Designing a minibinder for a Cenp-F helical surface

Exposed helices pose a chemical problem: their hydrophobic side chains lie among charged ones, so a binder must cover the first kind while leaving the second with water or polar partners. Here an 88-residue minibinder faces such a site on a Centromere protein Cenp-F N-terminal domain-containing protein from teleost fish.

Target sequence: MSASLSEETELIEKHEEILGRRAELLEQMESCREQQKIQRRQQLKECEAARLRNATLLQDLQKTEDRLRGRPLPHPNLLTLETRYWASVEEFIPAWERFLLGKGPHPAHSPGQPPRRAKQGLPPRPKPRTAR

Starting binder: MERTLEFFRSDPPREVLEEFVEVHIFGVLFEIVEDDPELIEVAETLKDIMLEALENDADEEVLEYFMKLVTYAAYHQEEKLEEYLDSR

Predicted starting complex, target first:
Amino acid sequence: MSASLSEETELIEKHEEILGRRAELLEQMESCREQQKIQRRQQLKECEAARLRNATLLQDLQKTEDRLRGRPLPHPNLLTLETRYWASVEEFIPAWERFLLGKGPHPAHSPGQPPRRAKQGLPPRPKPRTAR
Amino acid sequence: MERTLEFFRSDPPREVLEEFVEVHIFGVLFEIVEDDPELIEVAETLKDIMLEALENDADEEVLEYFMKLVTYAAYHQEEKLEEYLDSR
């Protein structure tokens, strides 16, 4: 009688403990599903935002191109000058790559931070002094 | 042009990208177009758009189109552009 009541009490306590762990697992499963749903919705929003930003950039570029095309052009030699323009820009890339690897000085400025002056005859320009 | 795209693809720090764009891409363009207020405004607009495009990981097709517009703007001052390139 007393031993039987004690065994029954232990079984009830174990049963309630199992039910508690089951409730916790079910709550965890629901929380995981909700987090996955939120994450998927966030990914879709981010993808749509990227598409909108790209569309806006293309629109701004098209507007800028239209402004340029409304101006008269004297010569058809654009492709040659395009190649030369970007080759001159690309000459600076190795120095930046060395700087980023810790193997060279900052290409645009020295520790003294003086602005770089253009060749004689070039007019002054409104350029930020942090560029060197 | 491909080397420049490769450099952007390497994802350097934003400060480096901004300085590279302002000094080496647009520093020259502003000098070339400085006598034309409309071209100055175009160059300012192109600079702002390019920095935004790099910040938002725009497709390389967009970046390449943009880089061609930089040269197209400089071409409107073809004689100054040729003088700069010849002095290199």

All structures and binding outcomes here are computed, not measured. Each round makes substitutions in the working design, the best binder so far, and they carry forward only if the variant scores above it.

1. Q: What does L69A do in binder helix 4? A: It scores level with the working design. Leucine lies against target L61 and E65, whereas alanine only grazes L61, so this bulk seems dispensable.

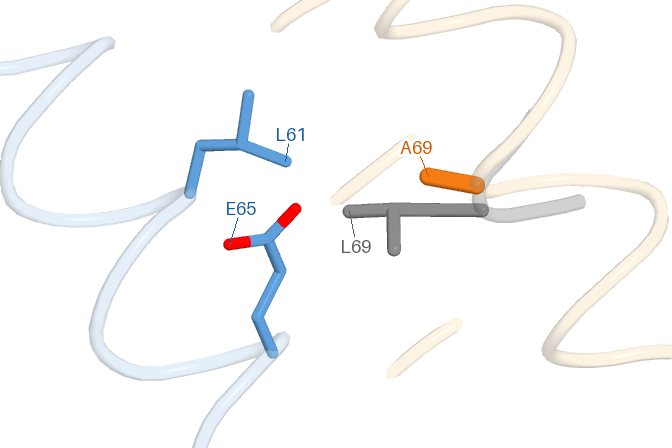
L69A beside target L61 and E65, with the old side chain gray, the new one orange and target residues blue. The close-ups each come from a single predicted structure, whose polar contacts are dashed; the text follows the consensus of the predictions, so the two can differ.

2. Q: How does H24Y/Y65K, in helices 2 and 4, fare? A: The calculation has no preference. Binder Y24 stays against target F92 and W96, but its hydrogen bond goes to Q113 instead of W96. Binder K65 still meets target L61 and replaces a hydrogen bond to E65 with a salt bridge.

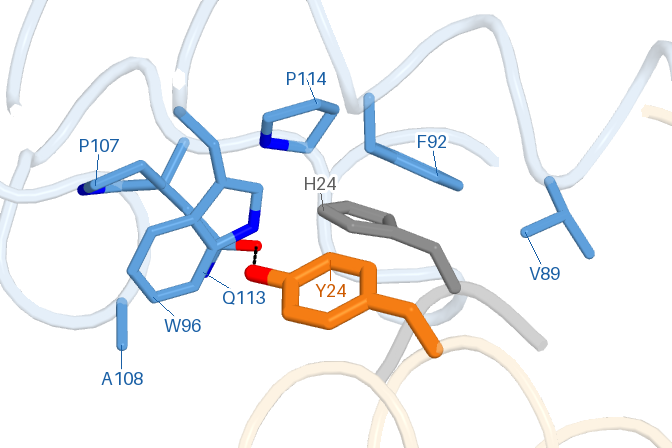
H24Y among target F92, W96 and Q113.

3. Q: Does shortening an acid in helix 3, E38D, matter? A: The result is essentially unchanged. Aspartate keeps the salt bridge to target R71 and adds one to R67, with no evident benefit, perhaps because exposed charges are already well served by water.

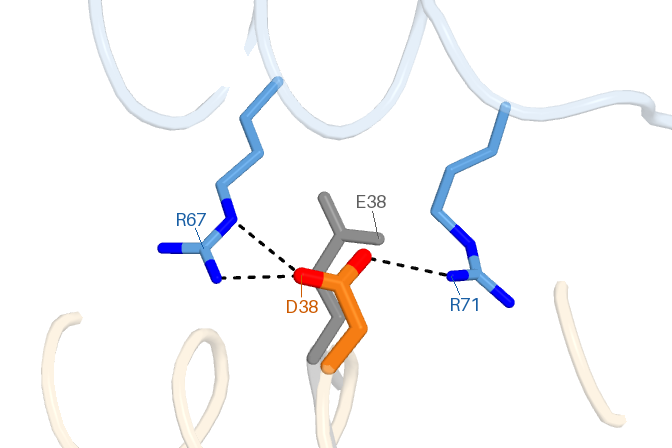
E38D with target R67 and R71.

4. Q: What comes of M67L/A74K in helix 4? A: The pair is neither favored nor disfavored. Binder L67 remains against target W86 without the backbone hydrogen bond, while binder K74 reaches and hydrogen-bonds to target Y85, which alanine only brushes. Gains and losses may cancel.

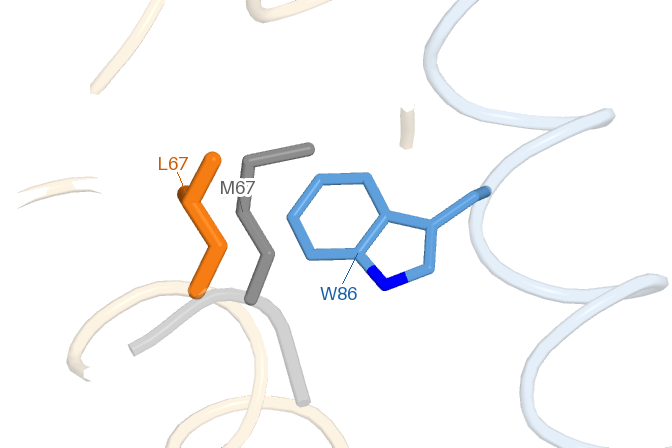
M67L next to target W86.

5. Q: What if E78G removes a side chain from helix 5? A: The variant scores about the same. Glutamate's contacts with target H75 and L81 mostly vanish, suggesting that they contribute little or that small gains elsewhere compensate.

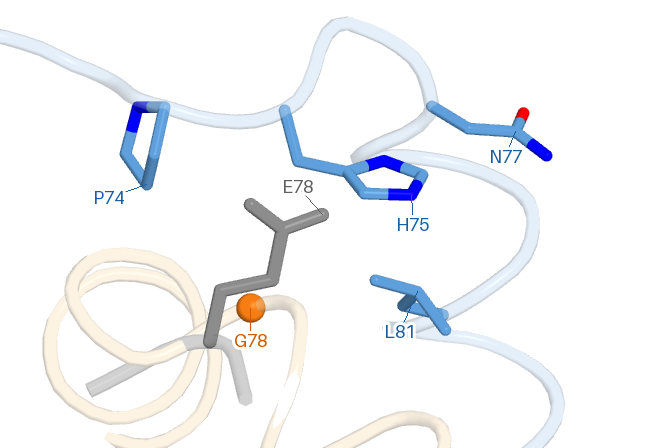
E78G near target H75, N77 and L81.

6. Q: How does E38Q/M67L compare? A: It ties with the working design. Neutral glutamine turns the salt bridge with target R71 into a hydrogen bond, and leucine again preserves contact with target W86. A charge at binder position 38 appears optional.

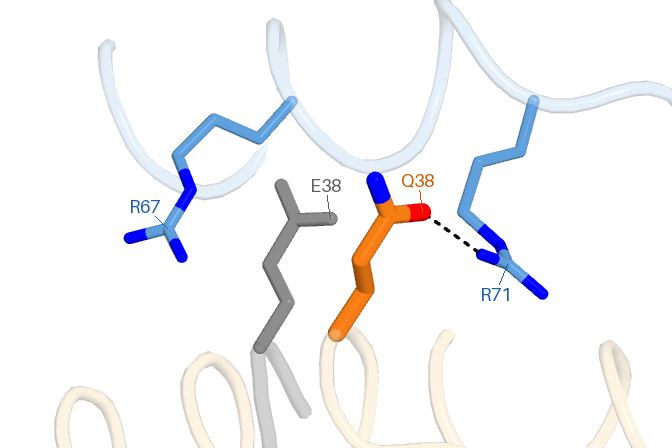
E38Q with target R67 and R71.

7. Q: What follows from V23I/R88Q, in helix 2 and at the binder's C terminus? A: The pair scores above the working design and is carried forward. Isoleucine just reaches target A108 and R116, where valine has no stable contact. Glutamine gives up the salt bridge to target E91 and only skims S88. These contacts do not explain the gain, and neither substitution is tested alone.

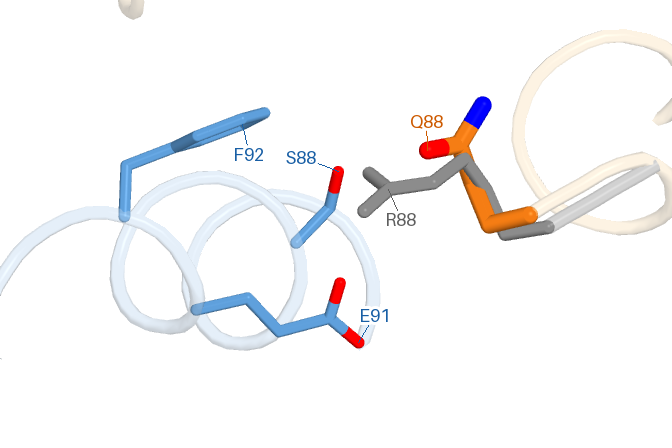
R88Q near target S88, E91 and F92.

8. Q: Where does E22N/Y65M stand? A: It scores alongside the working design. Binder position 22, in helix 2, has no lasting target contact either way. Methionine loses tyrosine's hydrogen bonds to target Q62 and E65 but rests against L61 and Q62. With round 2, this suggests that binder position 65 accepts various long side chains.

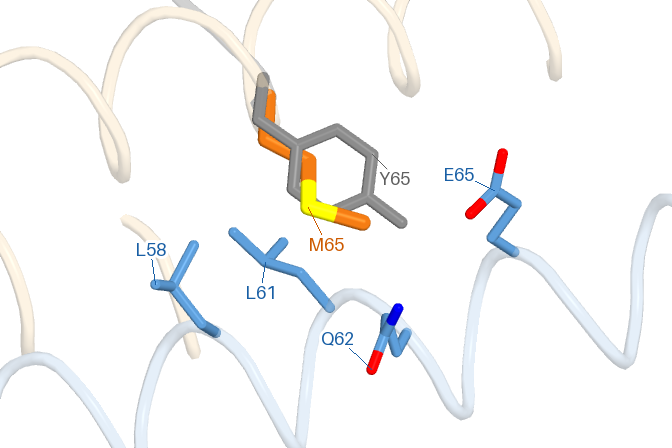
Y65M among target L58, L61, Q62 and E65.

9. Q: What is the effect of T71Y/L85K, in helices 4 and 5? A: The calculation disfavors it. Tyrosine spreads over target L81, E82 and Y85 but forfeits threonine's hydrogen bond to W86. Lysine stays against target R84, bringing like charges together. Either change could be responsible, and the pair is dropped.

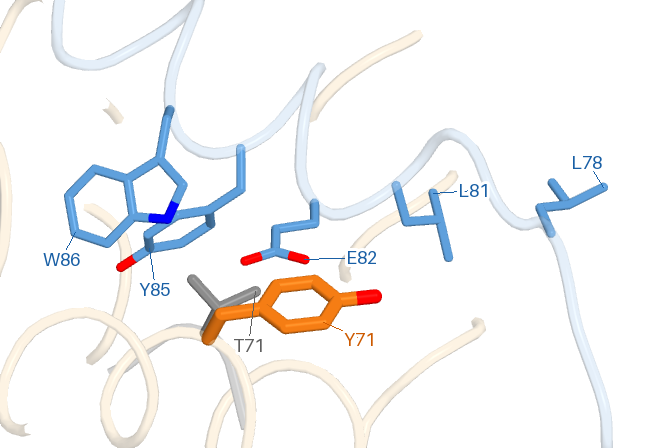
T71Y among target L81, E82, Y85 and W86.

10. Q: How does Y75A in helix 4 fare? A: It is favored by the calculation and joins the working design. Tyrosine contacts target L73, H75, L78 and L81 and hydrogen-bonds to the backbone of H75 and N77; alanine retains only faint contact. However, binder T71 now reaches target L81, and binder Y72 reaches target L78. Removing the ring may let these neighbors settle closer.

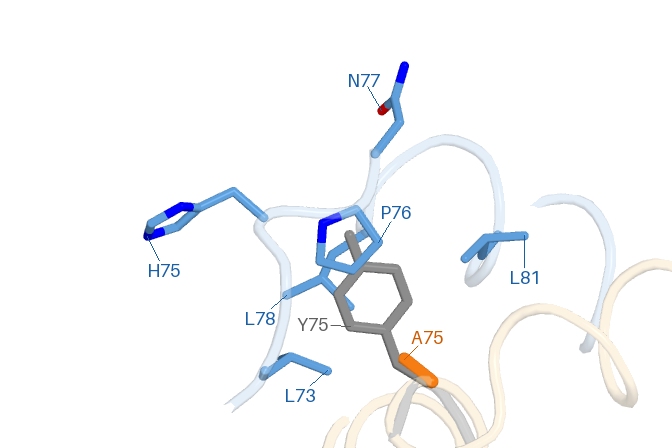
Y75A with target L73, H75, N77, L78 and L81.

11. Q: What does F66T do in the same helix? A: It scores above the working design and is kept. Both side chains touch target L61, but with threonine, binder V42 meets target T64, binder E61 meets target L58, and binder E38 forms a salt bridge with target R67. The smaller residue plausibly lets helices 3 and 4 fit the target more snugly.

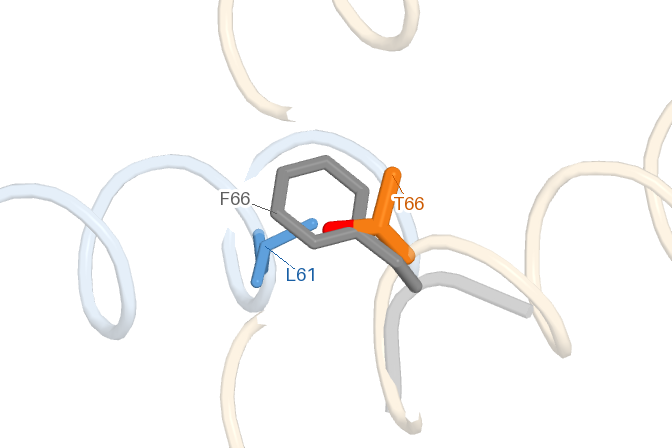
F66T beside target L61.

12. Q: Does E44D in helix 3 change anything? A: The calculation is indifferent. Glutamate's glancing contact with target P123 disappears, as might be tolerated at a peripheral position.

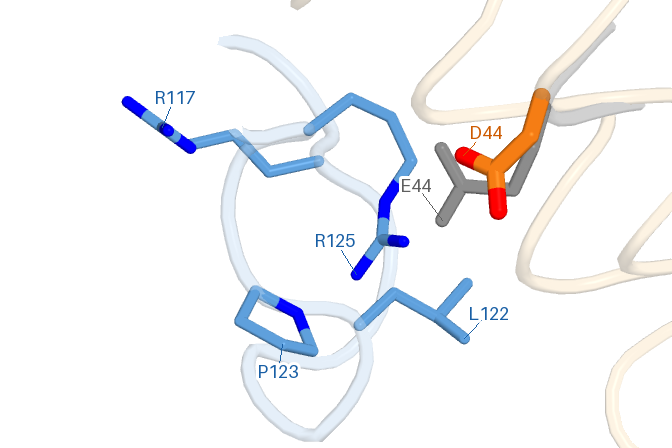
E44D near target R117, L122, P123 and R125.

13. Q: And the same shortening nearby, E41D? A: It scores on a par with the working design. Either acid forms a salt bridge with target R67, so length seems unimportant here.

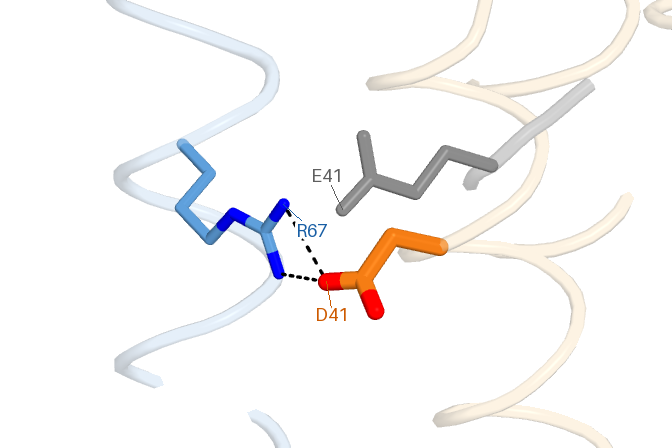
E41D with target R67.

14. Q: What happens when I49L moves a branch point in helix 3? A: Neither version is favored. Both lie against target D60 and L61, consistent with their similar size and hydrophobicity.

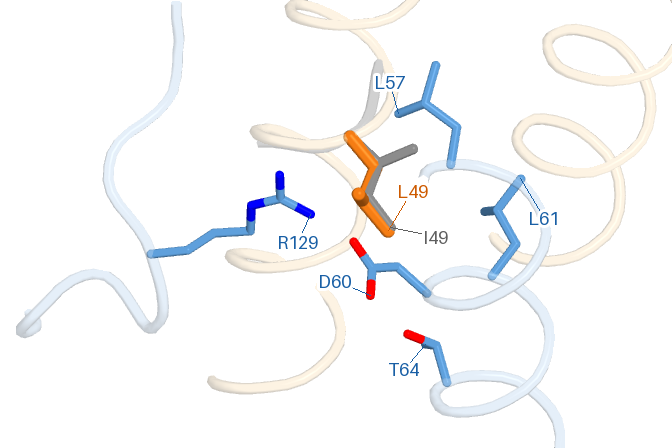
I49L among target L57, D60, L61 and T64.

15. Q: How does L81V in binder helix 5 compare? A: It comes out even. Valine still touches the target's own L81 but no longer reaches target Y85. Binder L85 picks up that contact, which may compensate.

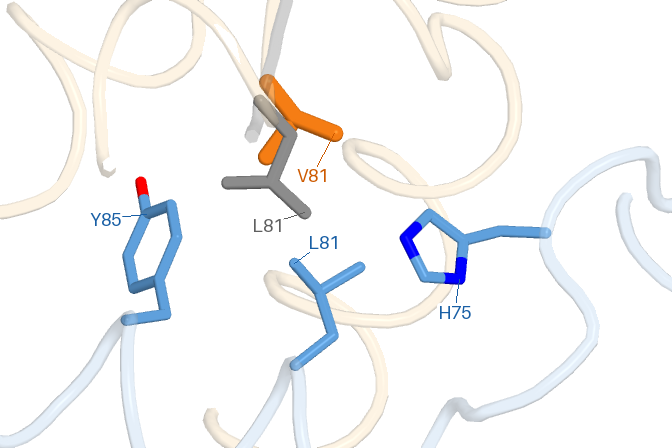
Binder L81V beside target H75, L81 and Y85.

16. Q: What does A58D do in the loop between helices 3 and 4? A: It scores far below the working design and is dropped. Alanine sits lightly against target N54 and L57, whereas aspartate holds no contact. The binder shifts, and its distant I25 leaves target W86 and V89. A carboxylate may be costly beside leucine, or may reshape the loop.

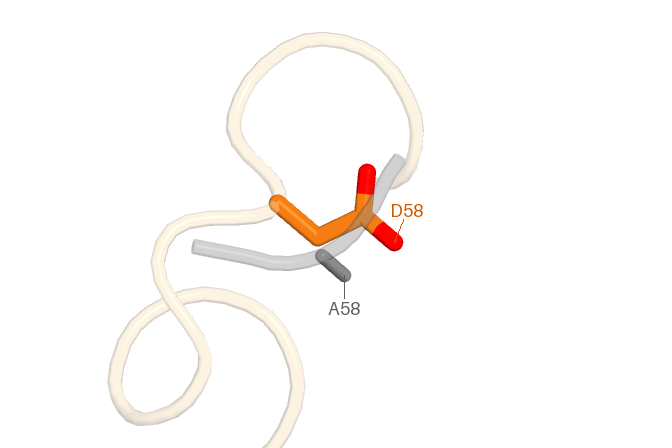
A58D, with the old binder laid onto the new pose and no target residue close enough to draw.

The best design overall carries V23I/F66T/Y75A/R88Q. It scores far above the start, and its interface is predicted with confidence.

Final binder: MERTLEFFRSDPPREVLEEFVEIHIFGVLFEIVEDDPELIEVAETLKDIMLEALENDADEEVLEYTMKLVTYAAAHQEEKLEEYLDSQ

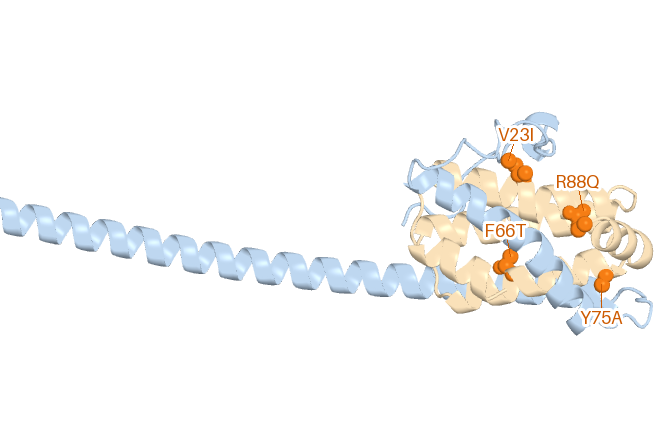
The final complex, with the target pale blue, the binder pale orange and side chains that differ from the start as orange spheres.

What does this target want? The predictions favor a long hydrophobic face with polar edges. In the model, binder F7, V16, F20, H24 and I25 cover the target stretch containing W86, V89, F92, I93, W96 and L100. Binder V42, L46, I49, V62 and Y72 follow the target's leucine-rich stripe from L57 to L78. Binder acids D36, E38, E41 and D86 meet target R67, R71 and R84, while the binder's N terminus hydrogen-bonds to target E90. Most of these positions are never varied, so their importance is inferred from contacts; among those that are, 24, 38, 41 and 49 tolerate related side chains.

The predictions also favor small residues on binder helix 4, threonine at 66 and alanine at 75, along with I23 and Q88 as a pair. They argue against combining tyrosine at binder position 71 with lysine at 85, and most strongly against replacing the small, neutral A58 of the binder loop with aspartate.